# Edits to a minibinder against an HTH merR-type domain-containing protein

The target was an HTH merR-type domain-containing protein from Chloroflexota.

Target sequence: MQQASELWDDPCYAIGVAAEMVSLHPQTLRRYEEFGLVVPARRAGRRRYSPRDIERLQHISSLSNELGLNLAGVEVIIRLNTRVDEMQAELEELRTDRMRQEAQIAALQAELCRRDAPAHTHREHAGAPAPVTVSGAIETPTQ

Starting minibinder sequence: SPREQLREFIEELRPRNIRKRRKAKRDAERASRAGDPVARDMARQDAADYQGAIELLERLLELLA

A model of the two together, with the target as the first chain:
Amino acid sequence: MQQASELWDDPCYAIGVAAEMVSLHPQTLRRYEEFGLVVPARRAGRRRYSPRDIERLQHISSLSNELGLNLAGVEVIIRLNTRVDEMQAELEELRTDRMRQEAQIAALQAELCRRDAPAHTHREHAGAPAPVTVSGAIETPTQ
Amino acid sequence: SPREQLREFIEELRPRNIRKRRKAKRDAERASRAGDPVARDMARQDAADYQGAIELLERLLELLA
Repeated sequence: MQQASELWDDPCYAIGVAAEMVSLHPQTLRRYEEFGLVVPARRAGRRRYSPRDIERLQHISSLSNELGLNLAGVEVIIRLNTRVDEMQAELEELRTDRMRQEAQIAALQAELCRRDAPAHTHREHAGAPAPVTVSGAIETPTQ
Repeated sequence: SPREQLREFIEELRPRNIRKRRKAKRDAERASRAGDPVARDMARQDAADYQGAIELLERLLELLA
């Protein structure tokens, strides 16, 4: 585990320091927490903000200003963005899986054509050959 | 399907915001009984904020229908 990643999540900033760092009032940070936009750690019963929390506070403030939404609306948008990112990652995984399966099918079709060409062409063609598909049509046919 | 998955996610957010609006309304009533108009007005504003989020979510569900 890298020491730098531990510092990024280290809850070291008190609410007054965090508020100053993001140019907000401490009461604004309390409202952000109330709306579920940030969840600072507790140390000795006091809020402590990590550098990751500071980055999140800056992002929330920017979205609030850019979209003109109240804080509950900003929270909805952030959750939707996260969900869209998750769905996009799932789509990429499915696309990769589909490409792998298509390559496997093409390899199996090529193998079947090799088996039929030398010895089985006449015995097997009553039912028509399995399709030599688009993947085979890209190349010049050879015997 | 991505559309159906997004709809289900939005449908889960809606009751969450309804519960938060209900809590804010209870907090406003409590502050009113305690004679604290500042706390009452803040809680009423929170309830209005959650109402806006609920309306946003309902509009999004209409777009996904």

All structures and binding outcomes described here were predicted by computer modelling, and none was measured.

## Round 1: D46N/A65S

D46N/A65S was predicted to be advantageous and became the current lead. In the binder's second helix, D46 had formed a salt bridge with target R31 while lying near the like charge of target E34. N46 hydrogen-bonded to R31 and packed against target F35, so the neutral amide may have relieved repulsion while preserving a polar link. Position 65, at the binder's C-terminus, made no lasting contact as either residue.

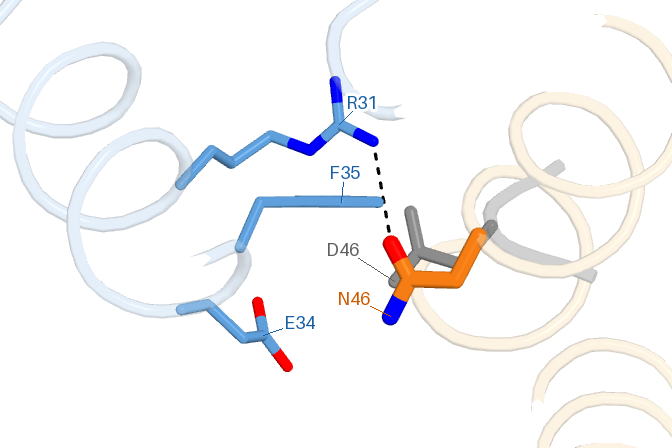
D46N beside target R31, E34 and F35, with the old side chain in gray, the new one in orange and target residues in blue. Here and below, any dashes link polar atoms that lie close in one sampled model; the discussion ignores those that don't recur across predictions.

## Round 2: I10Q/A53P

The I10Q/A53P variant was predicted to bind far worse than the current lead, and the model could not place it reliably. Binder I10, in the first helix, had packed against target L80, and A53, in the second, against target A72. Glutamine brings a polar group to a nonpolar contact, while proline disrupts helical hydrogen bonding. Either could have caused the loss.

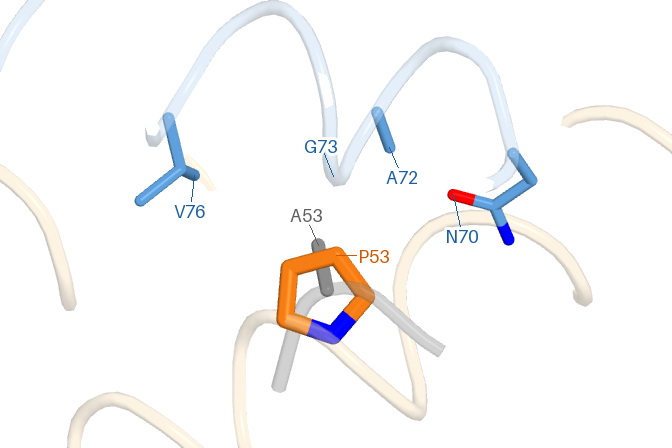
A53P with target N70, A72, G73 and V76.

## Round 3: F9L/R16T

F9L/R16T was predicted to be severely damaging, leaving the bound arrangement uncertain. Both edits fell in the binder's first helix, where F9 had rested on target R79, L80 and R83, and R16 had formed a salt bridge with target E75 and packed on R79. Leucine lacks the broad face of a ring, and threonine has neither the reach nor the charge of arginine, so both sites may have suffered.

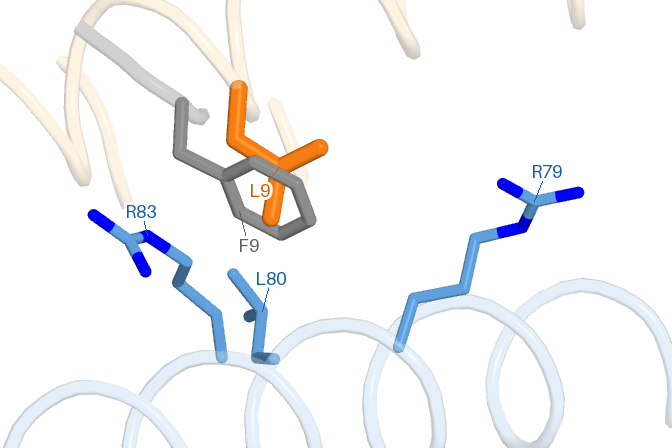
F9L with target R79, L80 and R83.

## Round 4: R16Q/G52L

By the model, R16Q/G52L made the design much less likely to bind, and no dependable complex emerged. Glutamine removed the charge that had paired binder R16 with target E75. In the second helix, G52 had only grazed target N70, and a leucine there may have crowded that target loop. The two effects could not be separated.

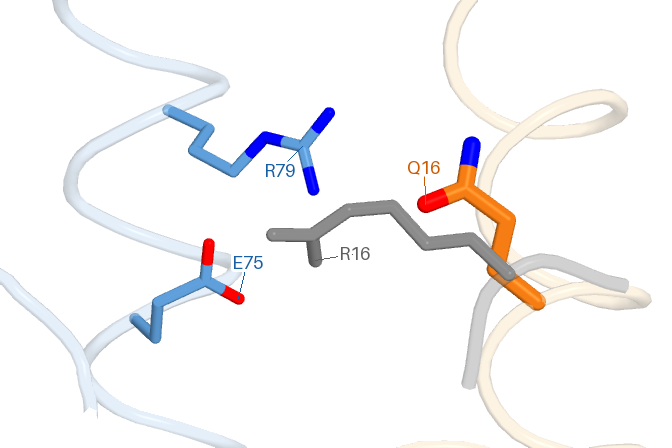
R16Q with target E75 and R79.

## Round 5: L6V/F9M

Predicted binding was far worse with L6V/F9M, which also lacked a trustworthy placement. Binder L6 had made only slight contact with target L80 and V84, and valine is shorter and less suited to a helix. Methionine kept position 9 nonpolar but replaced the rigid ring lying on target R79, L80 and R83 with a flexible chain, which may have fitted that surface less well.

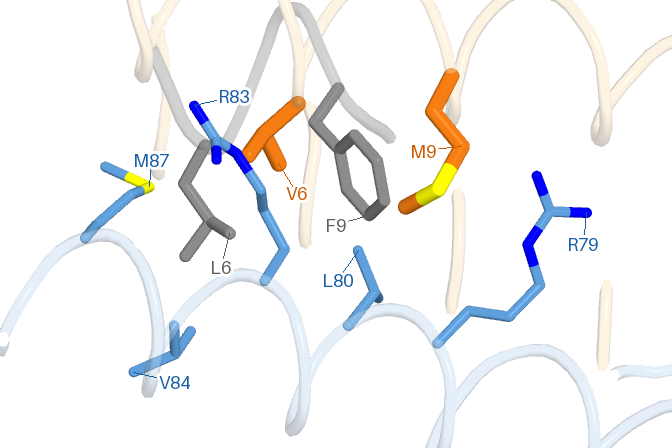
F9M and L6V with target R79, L80, R83, V84 and M87.

## Round 6: F9L/N46Y

F9L/N46Y was predicted to be highly damaging, with no clear mode of binding. The binder again lost its ring at position 9, while a bulky tyrosine replaced the small amide that had engaged target R31 and F35. Both variants carrying F9L had now fared badly, which cast suspicion on it, although each included another disruptive candidate.

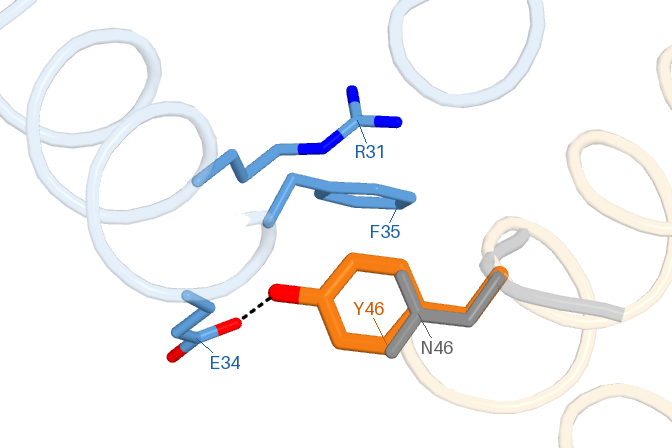
N46Y with target R31, E34 and F35.

## Round 7: F9Y/I10M

With F9Y/I10M the design was predicted to bind better, and it became the current lead. Binder Y9 covered target R79, L80 and R83 as phenylalanine had, and M10 took over the contact with L80. Nearby, binder L13 gained packing against R79. Tyrosine's polar rim may suit the flanking arginines, and methionine may adapt more readily to L80, but the nearly unchanged contacts did not show which edit mattered.

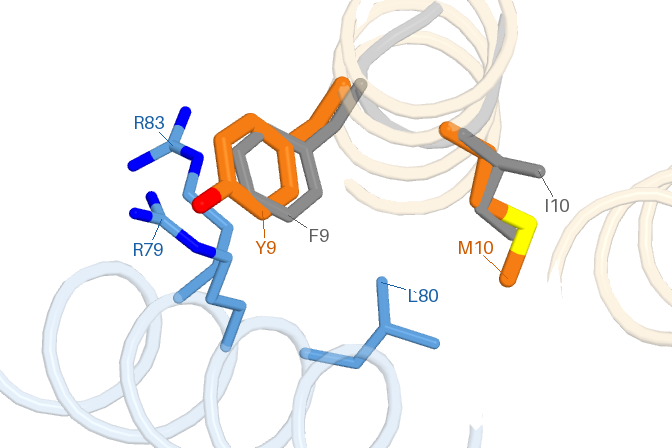
F9Y and I10M with target R79, L80 and R83.

## Round 8: M42K/A48R

M42K/A48R was predicted to be tolerated, with no appreciable change, and the current lead was retained. In the binder's second helix, M42 had only brushed target Q27 and E34, whereas K42 formed a salt bridge with E34. Position 48 stayed at the margin of target N70 as either alanine or arginine. A new charge pair was thus no guarantee of a better prediction.

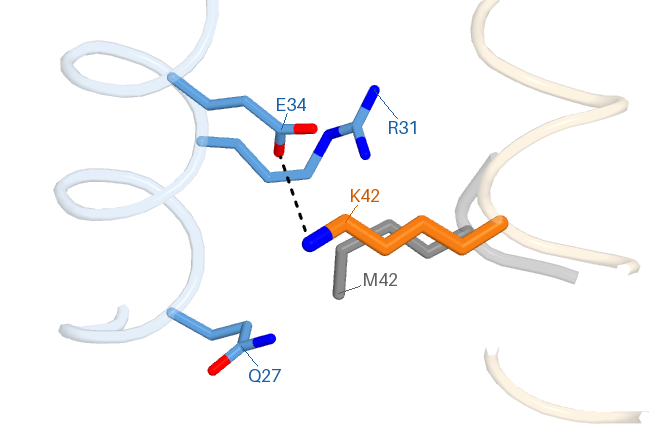
M42K with target Q27, R31 and E34.

## Round 9: P15A/M42K

The model judged P15A/M42K more likely to bind, making it the current lead. Binder K42 again paired with target E34, while position 15 had no persistent target contact before or after. Replacing a proline within the first helix with alanine may have steadied that helix. Since M42K occurred in both rounds, the difference from round 8 suggested that P15A helped, that A48R had offset a benefit, or both.

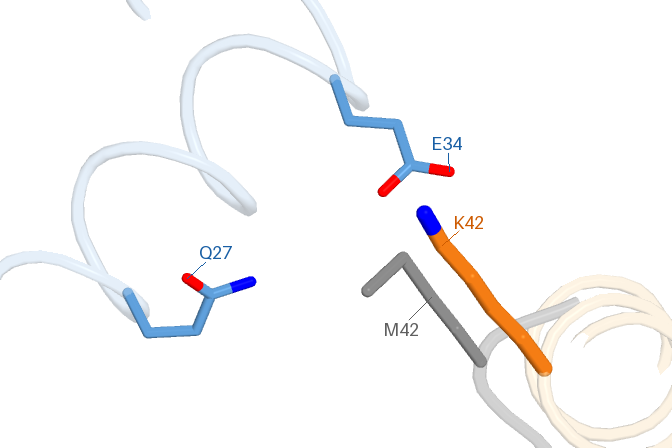
M42K with target Q27 and E34.

## Round 10: Y9F/M10I

Y9F/M10I, which reversed round 7, was predicted to bind worse than the current lead. The restored F9 and I10 touched the same target residues as before, but binder L56, on the other helix, lost its packing against target L69 and I77. This supported the Y9/M10 pair and suggested that it influenced how the whole binder was seated.

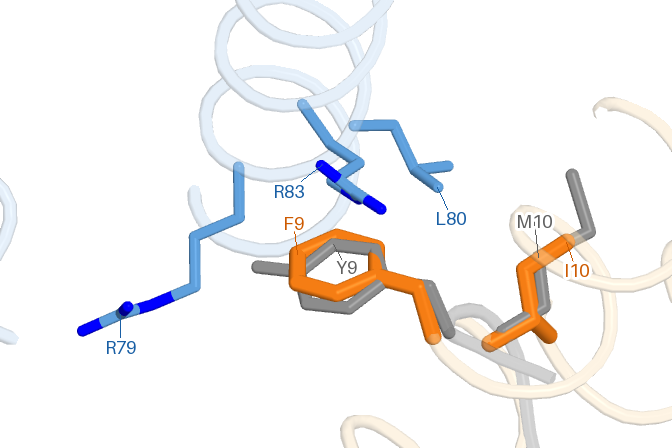
Y9F and M10I with target R79, L80 and R83.

## Round 11: K42I/N46E

K42I/N46E was predicted to do great damage. In the current lead, binder K42 formed a salt bridge with target E34, and N46 hydrogen-bonded to E34 and packed on target F35. Neither replacement held a stable contact, and binder D49 also lost its packing on F35. Exchanging a positive charge and a neutral amide for a nonpolar group and an acid probably left this face poorly matched to E34.

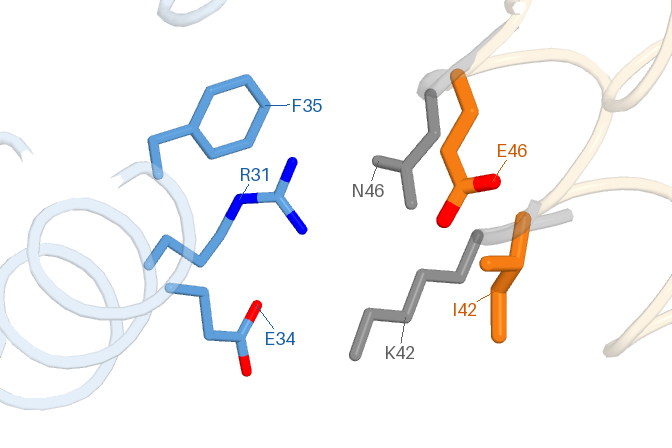
N46E and K42I with target R31, E34 and F35.

## Round 12: Q5D/K42N

Q5D/K42N left predicted binding about the same and was not carried forward. Binder Q5 had hydrogen-bonded to target R83, whereas the shorter D5 only skirted R83 and M87, despite a charge complementary to arginine. N42 traded the salt bridge to target E34 for a hydrogen bond to target R31, and binder L6 gained packing on M87. The new contacts may have compensated for those lost.

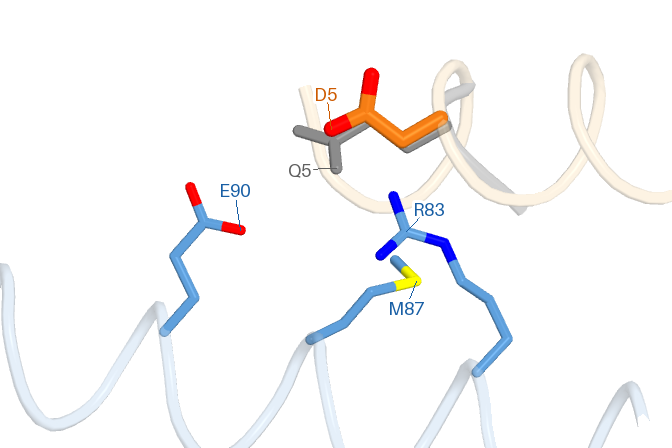
Q5D with target R83, M87 and E90.

## Round 13: L6W/R16Y

The L6W/R16Y variant was much less likely to bind, by the model, and its position on the target was unresolved. Tryptophan added considerable bulk where binder L6 had lightly touched target L80 and V84. Tyrosine could not reproduce the salt bridge from binder R16 to target E75. Crowding, loss of the charge pair or both could have been responsible.

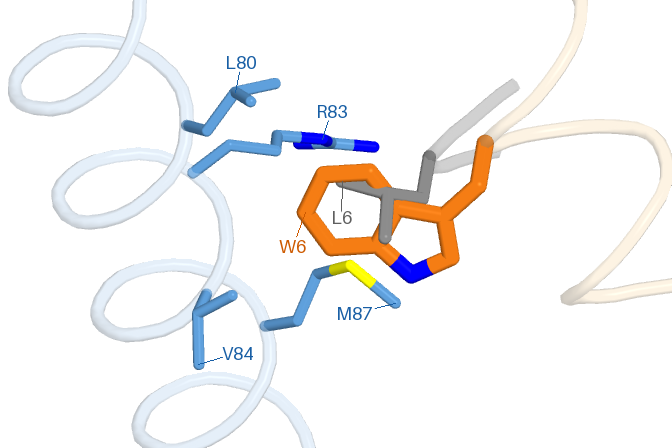
L6W with target L80, R83, V84 and M87.

## Round 14: L56S/L60M

L56S/L60M was predicted to bind far worse. In the second helix, binder L56 had packed against a nonpolar patch formed by target L69, V76 and I77, where the small, polar serine kept no regular contact. M60 packed on target L80, which L60 had scarcely reached. That added contact apparently could not make up for leaving the patch uncovered.

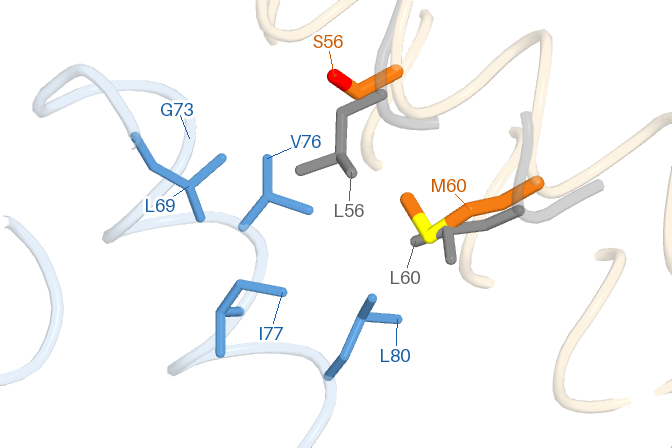
L56S and L60M with target L69, G73, V76, I77 and L80.

## Round 15: Y9L/R16Q

Y9L/R16Q was predicted to be damaging. Binder L9 still packed on target L80 and R83 but lost R79, while Q16 gave up the salt bridge to target E75 and only grazed R79. Binder L6 gained contact with target M87. The loss was milder than in earlier rounds with L9 or Q16, so neither residue necessarily prevented a modelled complex, although together they loosened the contacts around E75 and R79.

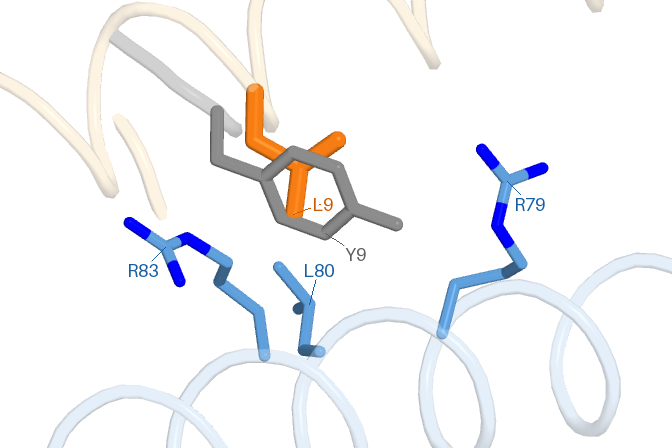
Y9L with target R79, L80 and R83.

## Round 16: D49E/L63A

D49E/L63A was predicted to bind better and became the current lead. Binder E49, in the second helix, preserved the salt bridge to target R31, the packing on target F35 and N70, and the backbone hydrogen bond to N70. It added further hydrogen bonding to N70 and to the backbone of target L71 and A72. The longer side chain probably let the carboxylate reach the start of that target helix, where exposed amide groups suit an acid. Position 63 remained out of steady contact, making D49E the likelier contributor, though it was not tested alone.

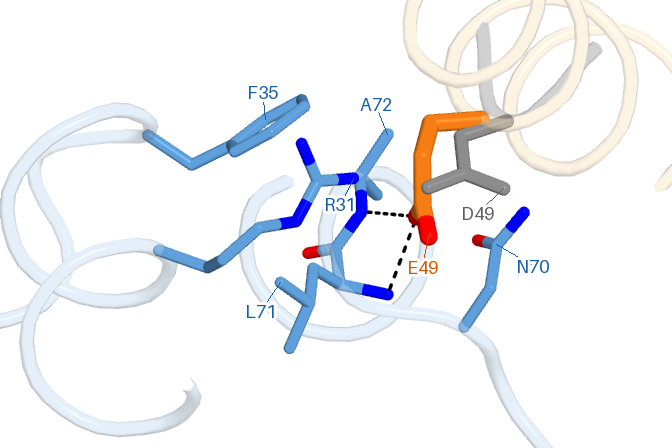
D49E with target R31, F35, N70, L71 and A72.

## Round 17: Q5M/L56Q

By the model, Q5M/L56Q lowered the likelihood of binding, and the current lead was kept. Binder M5 packed on target M87 in place of the hydrogen bond to target R83. Q56 retained target L69 but lost the contacts L56 had made with G73, V76 and I77. As with serine in round 14, a polar side chain seemed a poor match for this patch.

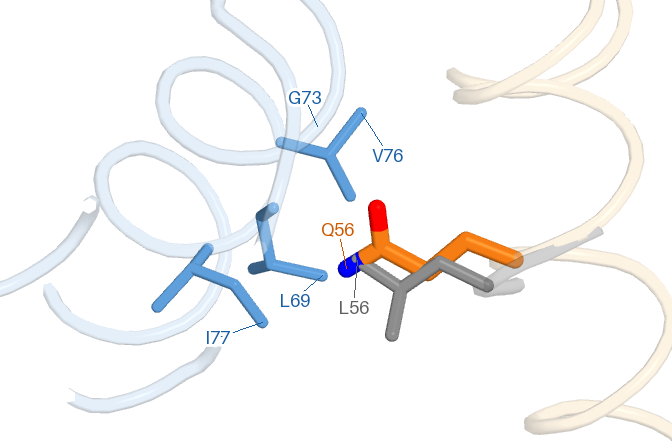
L56Q with target L69, G73, V76 and I77.

## Round 18: Y9A/L60W

Y9A/L60W was predicted to bind worse and was set aside. Binder A9 touched target R83 but no longer covered R79 or L80. W60 packed on target I77 and L80, and binder Q5 gained contact with target M87, yet binder L56 lost its packing on target L69, G73 and V76. Removing one ring and adding a larger one elsewhere may have tilted the binder away from that patch.

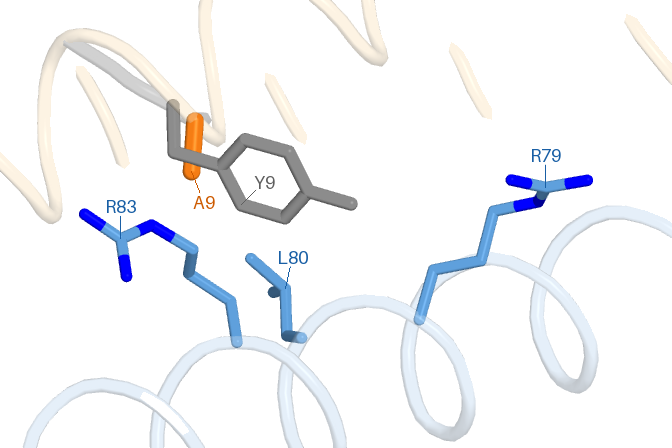
Y9A with target R79, L80 and R83.

## The final design

The best design overall came from round 16 and carried F9Y/I10M/P15A/M42K/D46N/D49E/L63A/A65S. It was predicted to bind far better than the starting design, and its interface was modelled with confidence.

Final sequence: SPREQLREYMEELRARNIRKRRKAKRDAERASRAGDPVARDKARQNAAEYQGAIELLERLLEALS

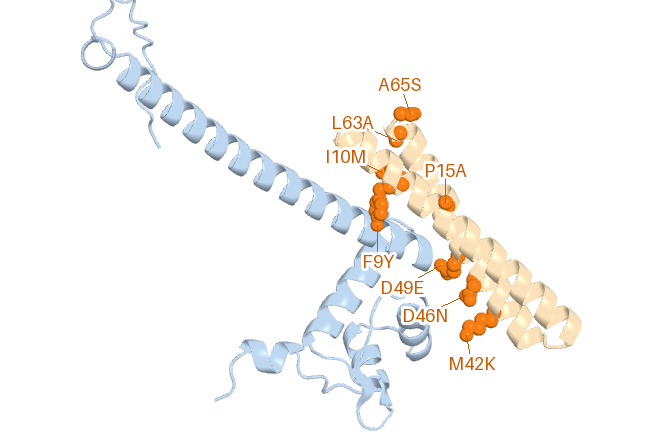
The whole final complex, with the target in pale blue, the binder in pale orange and side chains that differ from the start as orange spheres.

## What the target wants from a binder

Because edits came in pairs, the preferences at individual positions remained inferences. On the binder's first helix, the predictions favored an aromatic ring at position 9 across target R79, L80 and R83, best as tyrosine accompanied by M10 against L80. Binder L13 added packing on R79 and L80. R16 supplied a positive charge for target E75, and every variant replacing it fared worse. The hydrogen bond from binder Q5 to target R83 appeared more dispensable.

On the second helix, the predictions favored polar side chains matched to target R31 and E34: lysine at 42, with asparagine tolerated in one pairing, and a neutral amide at 46. Glutamate at 49 linked target R31 to the N70–A72 segment. Beyond it, the favored surface was largely nonpolar, with binder Y50 on target F35 and A72, a small A53 against A72, L56 across L69, G73, V76 and I77, and L57 on V76.

The predictions argued against non-aromatic residues at 9, loss of the charge at 16, an acid at 46 near target E34, and polar residues at 56. With less certainty, they also disfavored proline within the helices and added bulk at 6, 46 or 52. Extra packing at 60 did not rescue designs that had lost contacts at 9 or 56.